Scientist: The starting design is a 70-residue minibinder against a response regulator from Oligoflexus, possibly a single domain of it.

Target: MKRVLLIDDDPVFTSIATQACRDYGFEIESVPSLTQFKLQSLDGYDAFMVDYDLEDGTGDQVLEFLTENKIDRPVAMISATNHVEDADSTVILHPYTFVSKWQDTESFFQELQKVL

Starting binder: MSREEFRRRLEETAEGLVAYLRRKGYPLSREQIEELDREIDRIEAEGVYEVVILFDLYFAIWRIVRRQQQ

Structure prediction before any mutation:
């Protein structure tokens, strides 16, 4: 069972994800913002799910924080849009794989299983 | 879960998403609400009554919202 930290300000997505994910081998805990993410102890997580559009920032800032703290864990960057490519390309960020929210439920979790 | 419980969860999820979108400045129109209601019926009719299937509704509402932006 992999422990995953989800950073996403959507309370409905986070509620469904935390309830459904155990069937796919994940135990998800969530924080609703970049600020709350920075307050977490990161040592206990096997992977991260990062929403690109955060109320108080972007997923790029989560990636930057992970790099600064030398966290070497897989990251799935998730979004309800296809605009993740607009991230600042001149900054070397923590490696991630994009996983779109624009797909059916089975495909979404199957992609997560491959990435995380 | 039972069909009746699953239907209730679909409706609660839809209500939560509508409230969330209104708070973010994207209230759904009457036409969009009617389309959402049809999606709830479609998902229930598929006959799989598990929590993970609530994501089908989540993804459906975002498709409805995205078409308004065209």
């Amino acid at each position: 069972m992999k422990r995953v930290l989800l950073i996403d300000d959507d309370p409905v997505f986070t509620s469904i994800a935390t309830q459904a994910c155990r069937d796919y081998g994940f135990e998800i805990e969530s924080v609703p913002s970049l600020t709350q993410f920075k307050l977490q102890s990161l040592d206990g997580y096997d992977a991260f799910m990062v929403d690109y559009d955060l109320e108080d920032g972007t997923g790029d800032q989560v990636l930057e924080f992970l790099t600064e703290n030398k966290i070497d864990r897989p990251v799935a960057m998730i979004s309800a849009t296809n605009h993740v490519e607009d991230a600042d390309s001149t900054v070397i960020l923590h490696p991630y794989t994009f996983v779109s929210k624009w797909q059916d439920t089975e495909s979404f979790f199957q992609e997560l299983q491959k990435v995380l | 879960m039972s069909r009746e419980e699953f239907r209730r969860r679909l409706e609660e999820t839809a209500e939560g998403l509508v409230a969330y979108l209104r708070r973010k400045g994207y209230p759904l129109s009457r036409e969009q609400i009617e389309e959402l209601d049809r999606e709830i019926d479609r998902i229930e009719a598929e006959g799989v009554y598990e929590v993970v299937i609530l994501f089908d509704l989540y993804f459906a509402i975002w498709r409805i919202v995205r078409r308004q932006q065209q």

How does it sit?

Colleague: All structures and binding outcomes here come from computation, not measurement. The binder's helix 3 supplies most of the interface. Its Phe55 lies against the target's Phe13, Ile16, Ala17, Thr105 and Phe109, flanked by the binder's Val52, Tyr58 and Phe59. From helix 1, Tyr20 and Lys24 reach the target's acidic loop at Asp9.

Scientist: What happens with Gly16→Met and Val52→Ile in the binder?

Colleague: Predicted binding is essentially unchanged, so the starting design remains our baseline. Position 16 in helix 1 only grazes target Val12 with either residue. Isoleucine at 52 meets the same target residues as valine, Ala20, Tyr24, Thr105 and Phe109, so the added bulk seems to find nothing new.

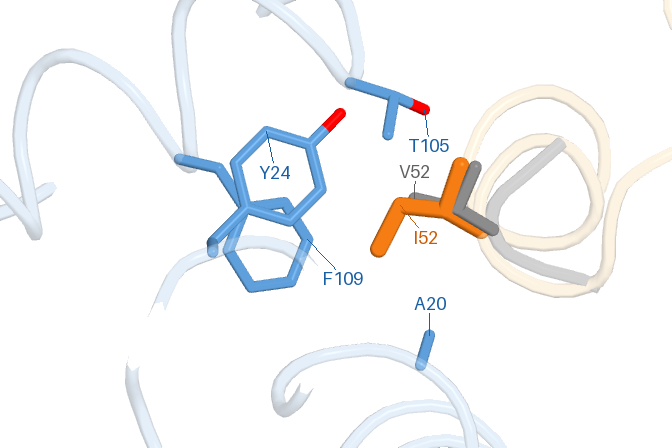
Val52→Ile, with the old side chain gray, the new one orange, and target Ala20, Tyr24, Thr105 and Phe109 blue. In every panel, a dashed line is a polar contact in that particular model; the text counts only contacts that most of the models share.

Scientist: And Val18→Ile with Arg66→His?

Colleague: This mutant ranks higher and becomes the baseline. Position 18 in helix 1 has no lasting target contact before or after, and histidine at 66, late in helix 3, rests on target Trp102 as arginine does. The contacts don't explain the gain, and neither substitution can be credited alone.

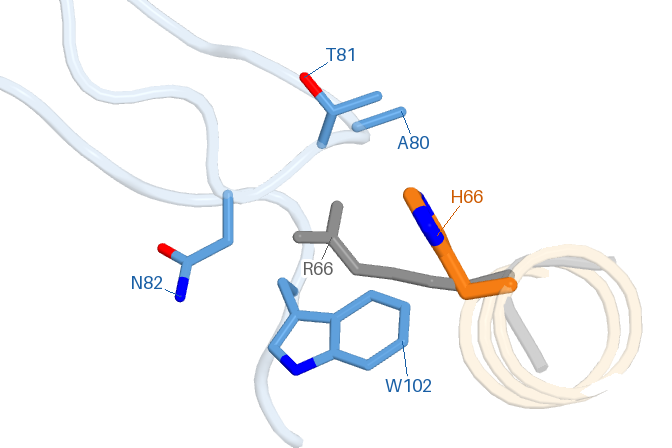
Arg66→His beside target Ala80, Thr81, Asn82 and Trp102.

Scientist: What about Tyr20→Phe with Phe59→Asn?

Colleague: It scores far below the baseline, with no reliable placement on the target. In the baseline, Tyr20 hydrogen-bonds to target Asp9, while Phe59 nestles against target Lys101, Gln103, Asp104, Thr105 and Phe108. The mutant loses a hydroxyl at 20 and trades an aromatic ring for a small polar amide at 59. Either could contribute.

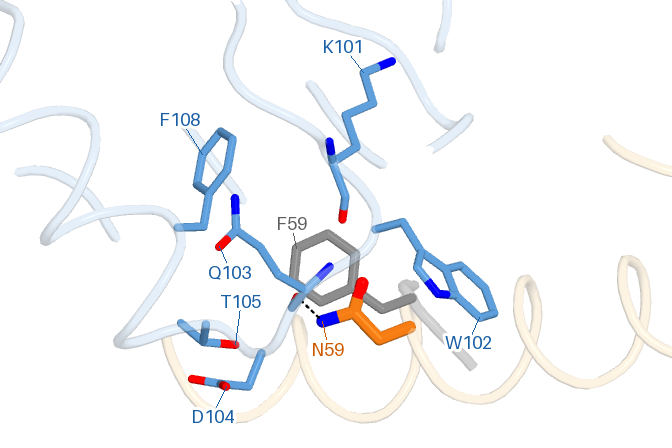
Phe59→Asn among target Lys101 to Thr105 and Phe108.

Scientist: How does Tyr20→Asp with Tyr58→Trp fare?

Colleague: Predicted binding is greatly reduced, and the bound arrangement is uncertain. The baseline's Tyr58 hydrogen-bonds to target Asp10 and Lys101 and leans on target Phe13. Tryptophan is larger and lacks that hydroxyl, while aspartate at 20 would bring negative charge toward the acidic loop. Both are plausible causes.

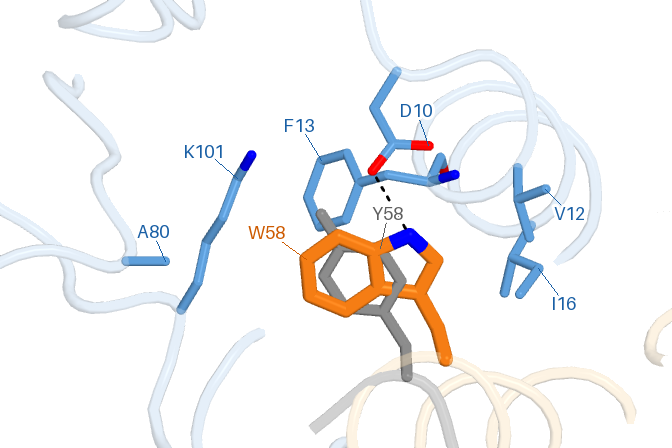
Tyr58→Trp with target residues including Asp10, Phe13 and Lys101.

Scientist: And Phe59→Tyr alone?

Colleague: By the model, it is far less likely to bind, and no convincing complex emerges. The only addition is a hydroxyl, which suggests that the site by target Lys101, Thr105 and Phe108 lacks either room or a hydrogen-bond partner for it.

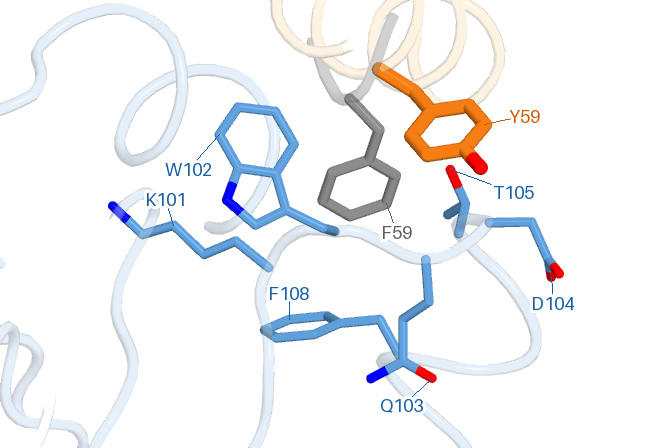
Phe59→Tyr beside target Lys101 to Thr105 and Phe108.

Scientist: What do Arg23→Trp and Phe59→Ile give?

Colleague: They rank much lower, leaving the binder's position unresolved. Arg23 in helix 1 only brushes target Asp9 and Pro11, though tryptophan removes a positive charge near that acidic loop. Isoleucine keeps position 59 hydrophobic, but a branched chain may replace a flat ring poorly. This pair can't separate the effects.

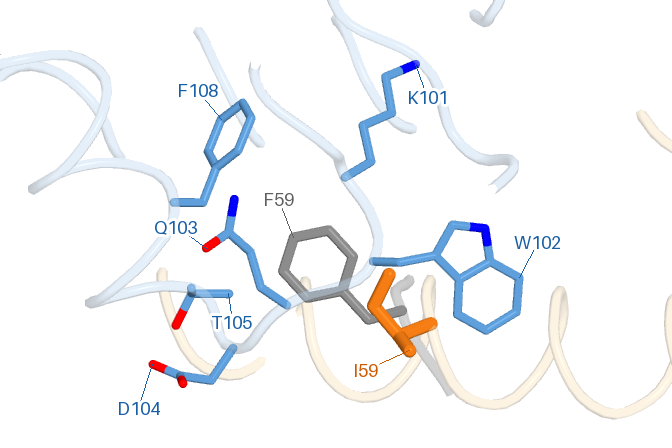
Phe59→Ile with target Lys101 to Thr105 and Phe108.

Scientist: How about Val51→Pro?

Colleague: It scores below the baseline and has no dependable bound structure. Val51, at the start of helix 3, sits against target Gln19. Proline restricts the backbone and lacks an amide hydrogen, so it may alter how that end of the helix meets the target.

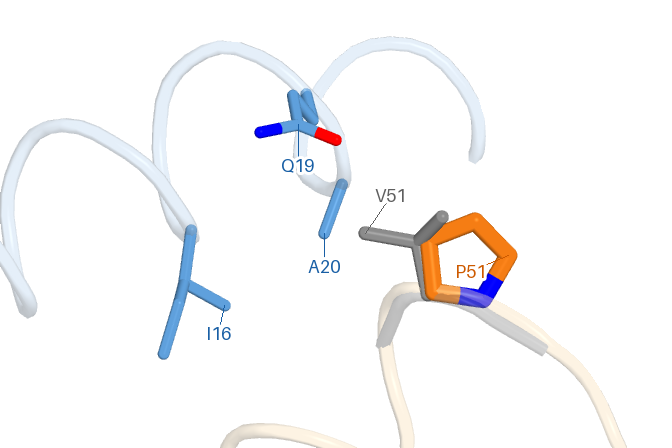
Val51→Pro near target Ile16, Gln19 and Ala20.

Scientist: And Gly16→Arg with Asp56→Leu?

Colleague: Predicted binding is sharply reduced, and the model can't place the binder with confidence. Asp56 in helix 3 hydrogen-bonds to target Thr105, including a bond involving the backbone. Leucine's side chain can't form hydrogen bonds, and arginine at 16 might crowd target Val12. Either may be responsible.

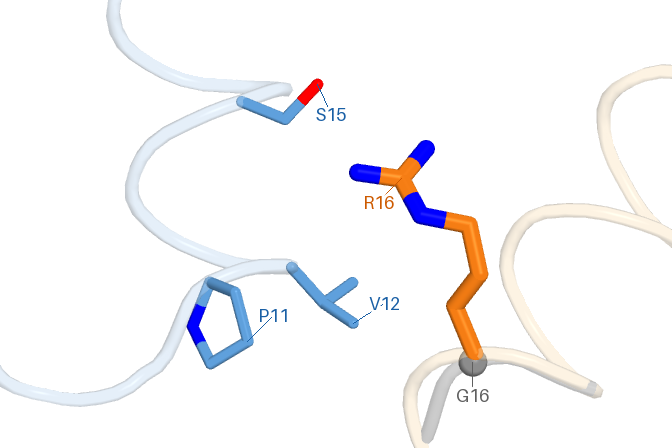
Gly16→Arg, laid onto the earlier design's pose, near target Pro11, Val12 and Ser15.

Scientist: What does Ile61→Gly do?

Colleague: It scores far above the baseline and is carried forward. Neither residue at this helix 3 position steadily touches the target. Elsewhere, binder Tyr58 gains packing against target Val12 while binder Leu17 loses it, and binder His66 gains a hydrogen bond to the backbone of target Ala80. Glycine usually destabilizes helices, but removing bulk here may let the helices settle differently against the target.

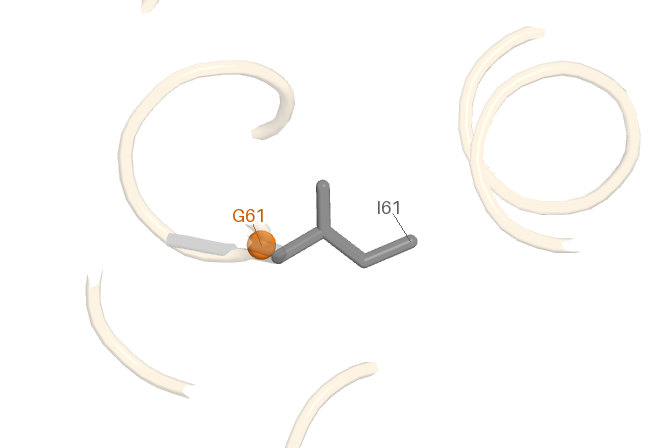
Ile61→Gly, with no target residue close enough to be drawn.

Scientist: And Leu54→Ala?

Colleague: That mutant ranks lower. Alanine in helix 3 still touches target Ile16, but probably covers less of its hydrophobic surface than leucine does. A new salt bridge from binder Arg23 to target Glu55 apparently doesn't compensate.

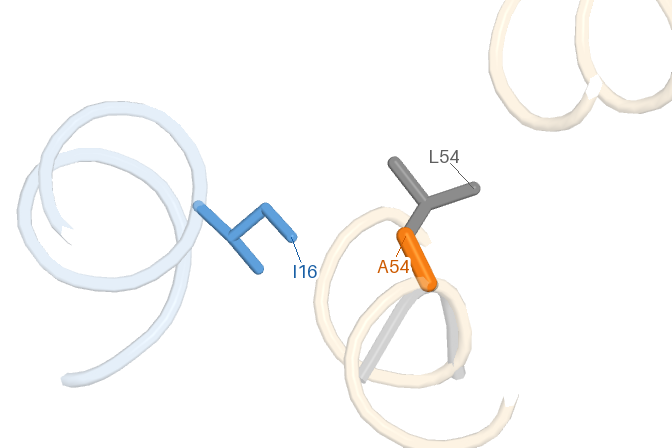
Leu54→Ala beside target Ile16.

Scientist: What about Tyr20→His with His66→Tyr?

Colleague: The model makes it much less likely to bind and offers no trustworthy arrangement. In the baseline, Tyr20 lies along target Asp9, Asp10 and Pro11, and His66 bonds to target Ala80 while touching Thr81 and Trp102. A smaller ring at 20 and a larger one at 66 could disturb either patch.

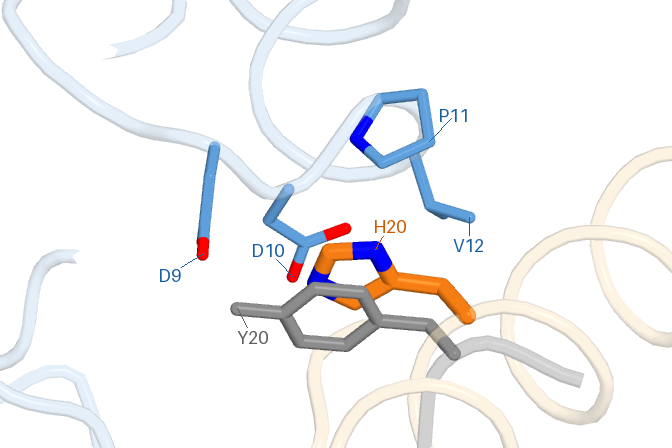
Tyr20→His, laid onto the earlier design's pose, by target Asp9, Asp10, Pro11 and Val12.

Scientist: And Ile53→Arg with His66→Arg?

Colleague: Predicted binding is improved, and both substitutions enter the baseline. The restored Arg66 hydrogen-bonds to the backbone of target Trp102 and packs against that residue, giving up histidine's contacts with target Ala80 and Thr81. Position 53 in helix 3 makes no persistent target contact either way. Binder Val51 now reaches target Ala20 and binder Phe55 reaches target Cys21, while binder Phe59 leaves target Asp104. The gain belongs to the pair.

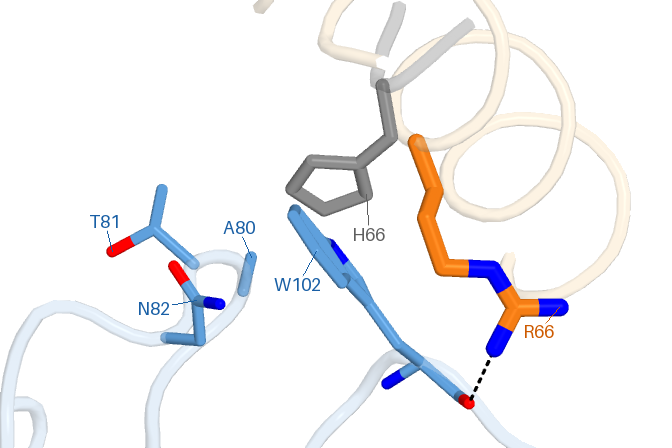
His66→Arg with target Ala80, Thr81, Asn82 and Trp102.

Scientist: How do Gly16→Ala and Tyr20→Phe compare?

Colleague: They rank about level with the baseline, which stays. Alanine, like glycine, only skims target Val12. Phenylalanine loses the contacts with target Asp9 but still lies on Asp10 and Pro11, suggesting that the hydroxyl is dispensable here.

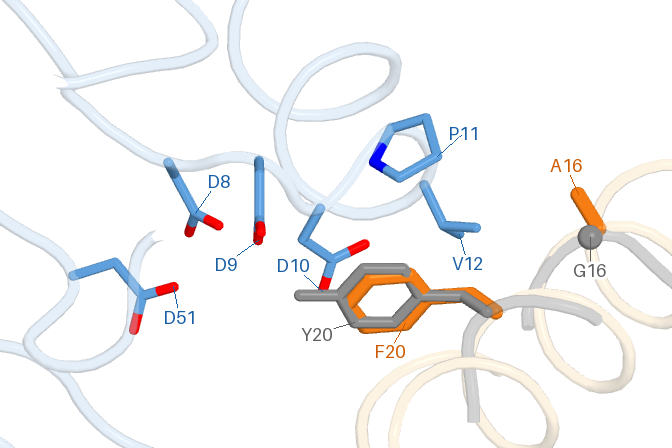
Tyr20→Phe and Gly16→Ala near target Asp8 to Val12 and Asp51.

Scientist: What happens with Tyr20→Arg and Asp56→Gly?

Colleague: The mutant scores far below the baseline. Arginine forms salt bridges with target Asp9 and Asp10, but glycine loses the hydrogen bonds to target Thr105. Also gone are binder Lys24's salt bridge to target Asp9, binder Tyr58's hydrogen bond to target Lys101, and binder Phe55's contact with target Cys21. The new charge pairs seem not to repay those losses.

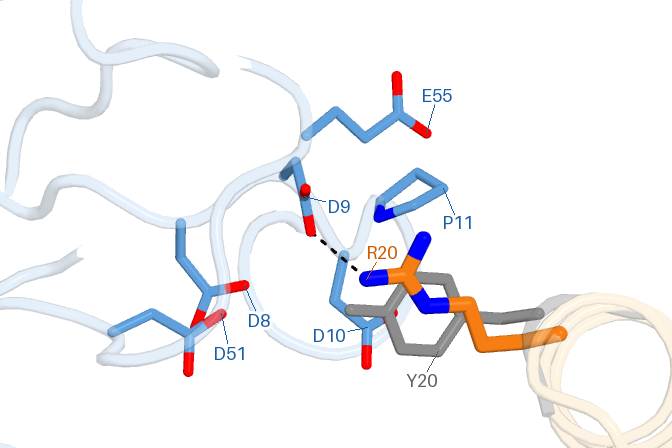
Tyr20→Arg with target residues including Asp9, Asp10 and Pro11.

Scientist: And Tyr20→Phe with Arg66→His?

Colleague: Predicted binding is reduced. Phenylalanine again lets go of target Asp9, and histidine hydrogen-bonds to the target backbone at Ala80 instead of Trp102. Binder Phe55 loses target Cys21, although binder Val52 and Phe59 regain some packing and binder Glu50 no longer sits near the like-charged target Asp23. Since Tyr20→Phe is tolerated alongside Gly16→Ala, histidine is the likelier cause.

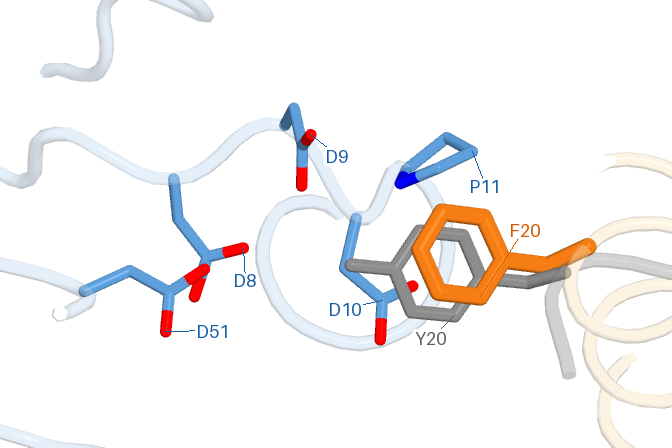
Tyr20→Phe beside target Asp8 to Pro11 and Asp51.

Scientist: What about Gly16→Ala with Arg66→His?

Colleague: It ranks lower than the baseline. Alanine hardly meets target Val12, and histidine stays against target Trp102 without the backbone hydrogen bond. Binder Tyr20 loses its packing with target Asp9, as does binder Phe55 with target Cys21. Taken with the previous mutant, this suggests that arginine suits position 66 in this baseline, even though histidine is part of an earlier improvement.

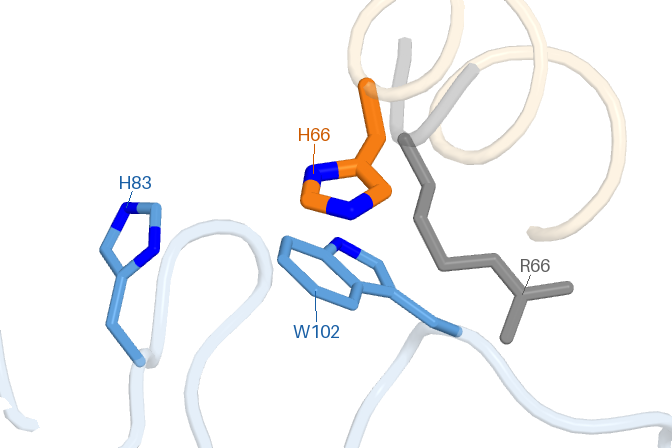
Arg66→His near target His83 and Trp102.

Scientist: Which design is best overall?

Colleague: The one carrying Val18→Ile, Ile53→Arg and Ile61→Gly, with position 66 back to arginine. It ranks far higher than the start, and its interface is confidently predicted.

Final binder: MSREEFRRRLEETAEGLIAYLRRKGYPLSREQIEELDREIDRIEAEGVYEVVRLFDLYFAGWRIVRRQQQ

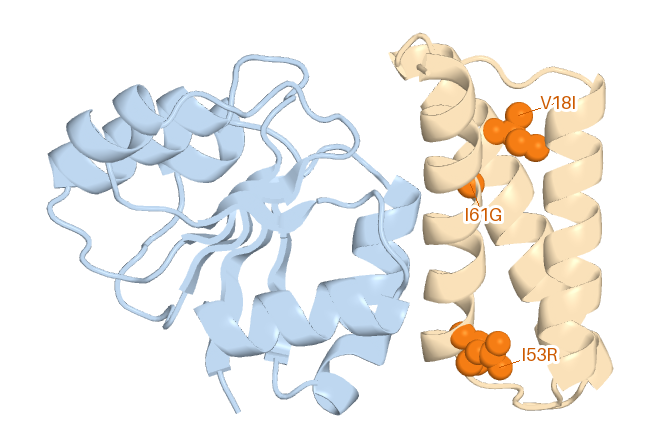
The final complex, with the target pale blue, the binder pale orange, and side chains that differ from the start as orange spheres.

Scientist: So what does this target want from a binder?

Colleague: The predictions favor a hydrophobic face on helix 3, with Val51, Val52, Leu54 and Phe55 against the target's helical surface around Ile16 and Ala20, and phenylalanine at 59, where even tyrosine fares badly. Around it, they favor keeping the binder's polar links: Asp56 to target Thr105, Tyr58 to target Asp10 and Lys101, and, in the final context, Arg66 to target Trp102, although that evidence comes from paired substitutions. On helix 1, tyrosine or phenylalanine at 20 suits the target's acidic loop, with Lys24 supplying a salt bridge.

They disfavor proline at 51, trimming Leu54 to alanine, and gaining salt bridges at the cost of existing hydrogen bonds. They also reward looking beyond the interface, since none of the retained substitutions, including glycine at 61, steadily touches the target.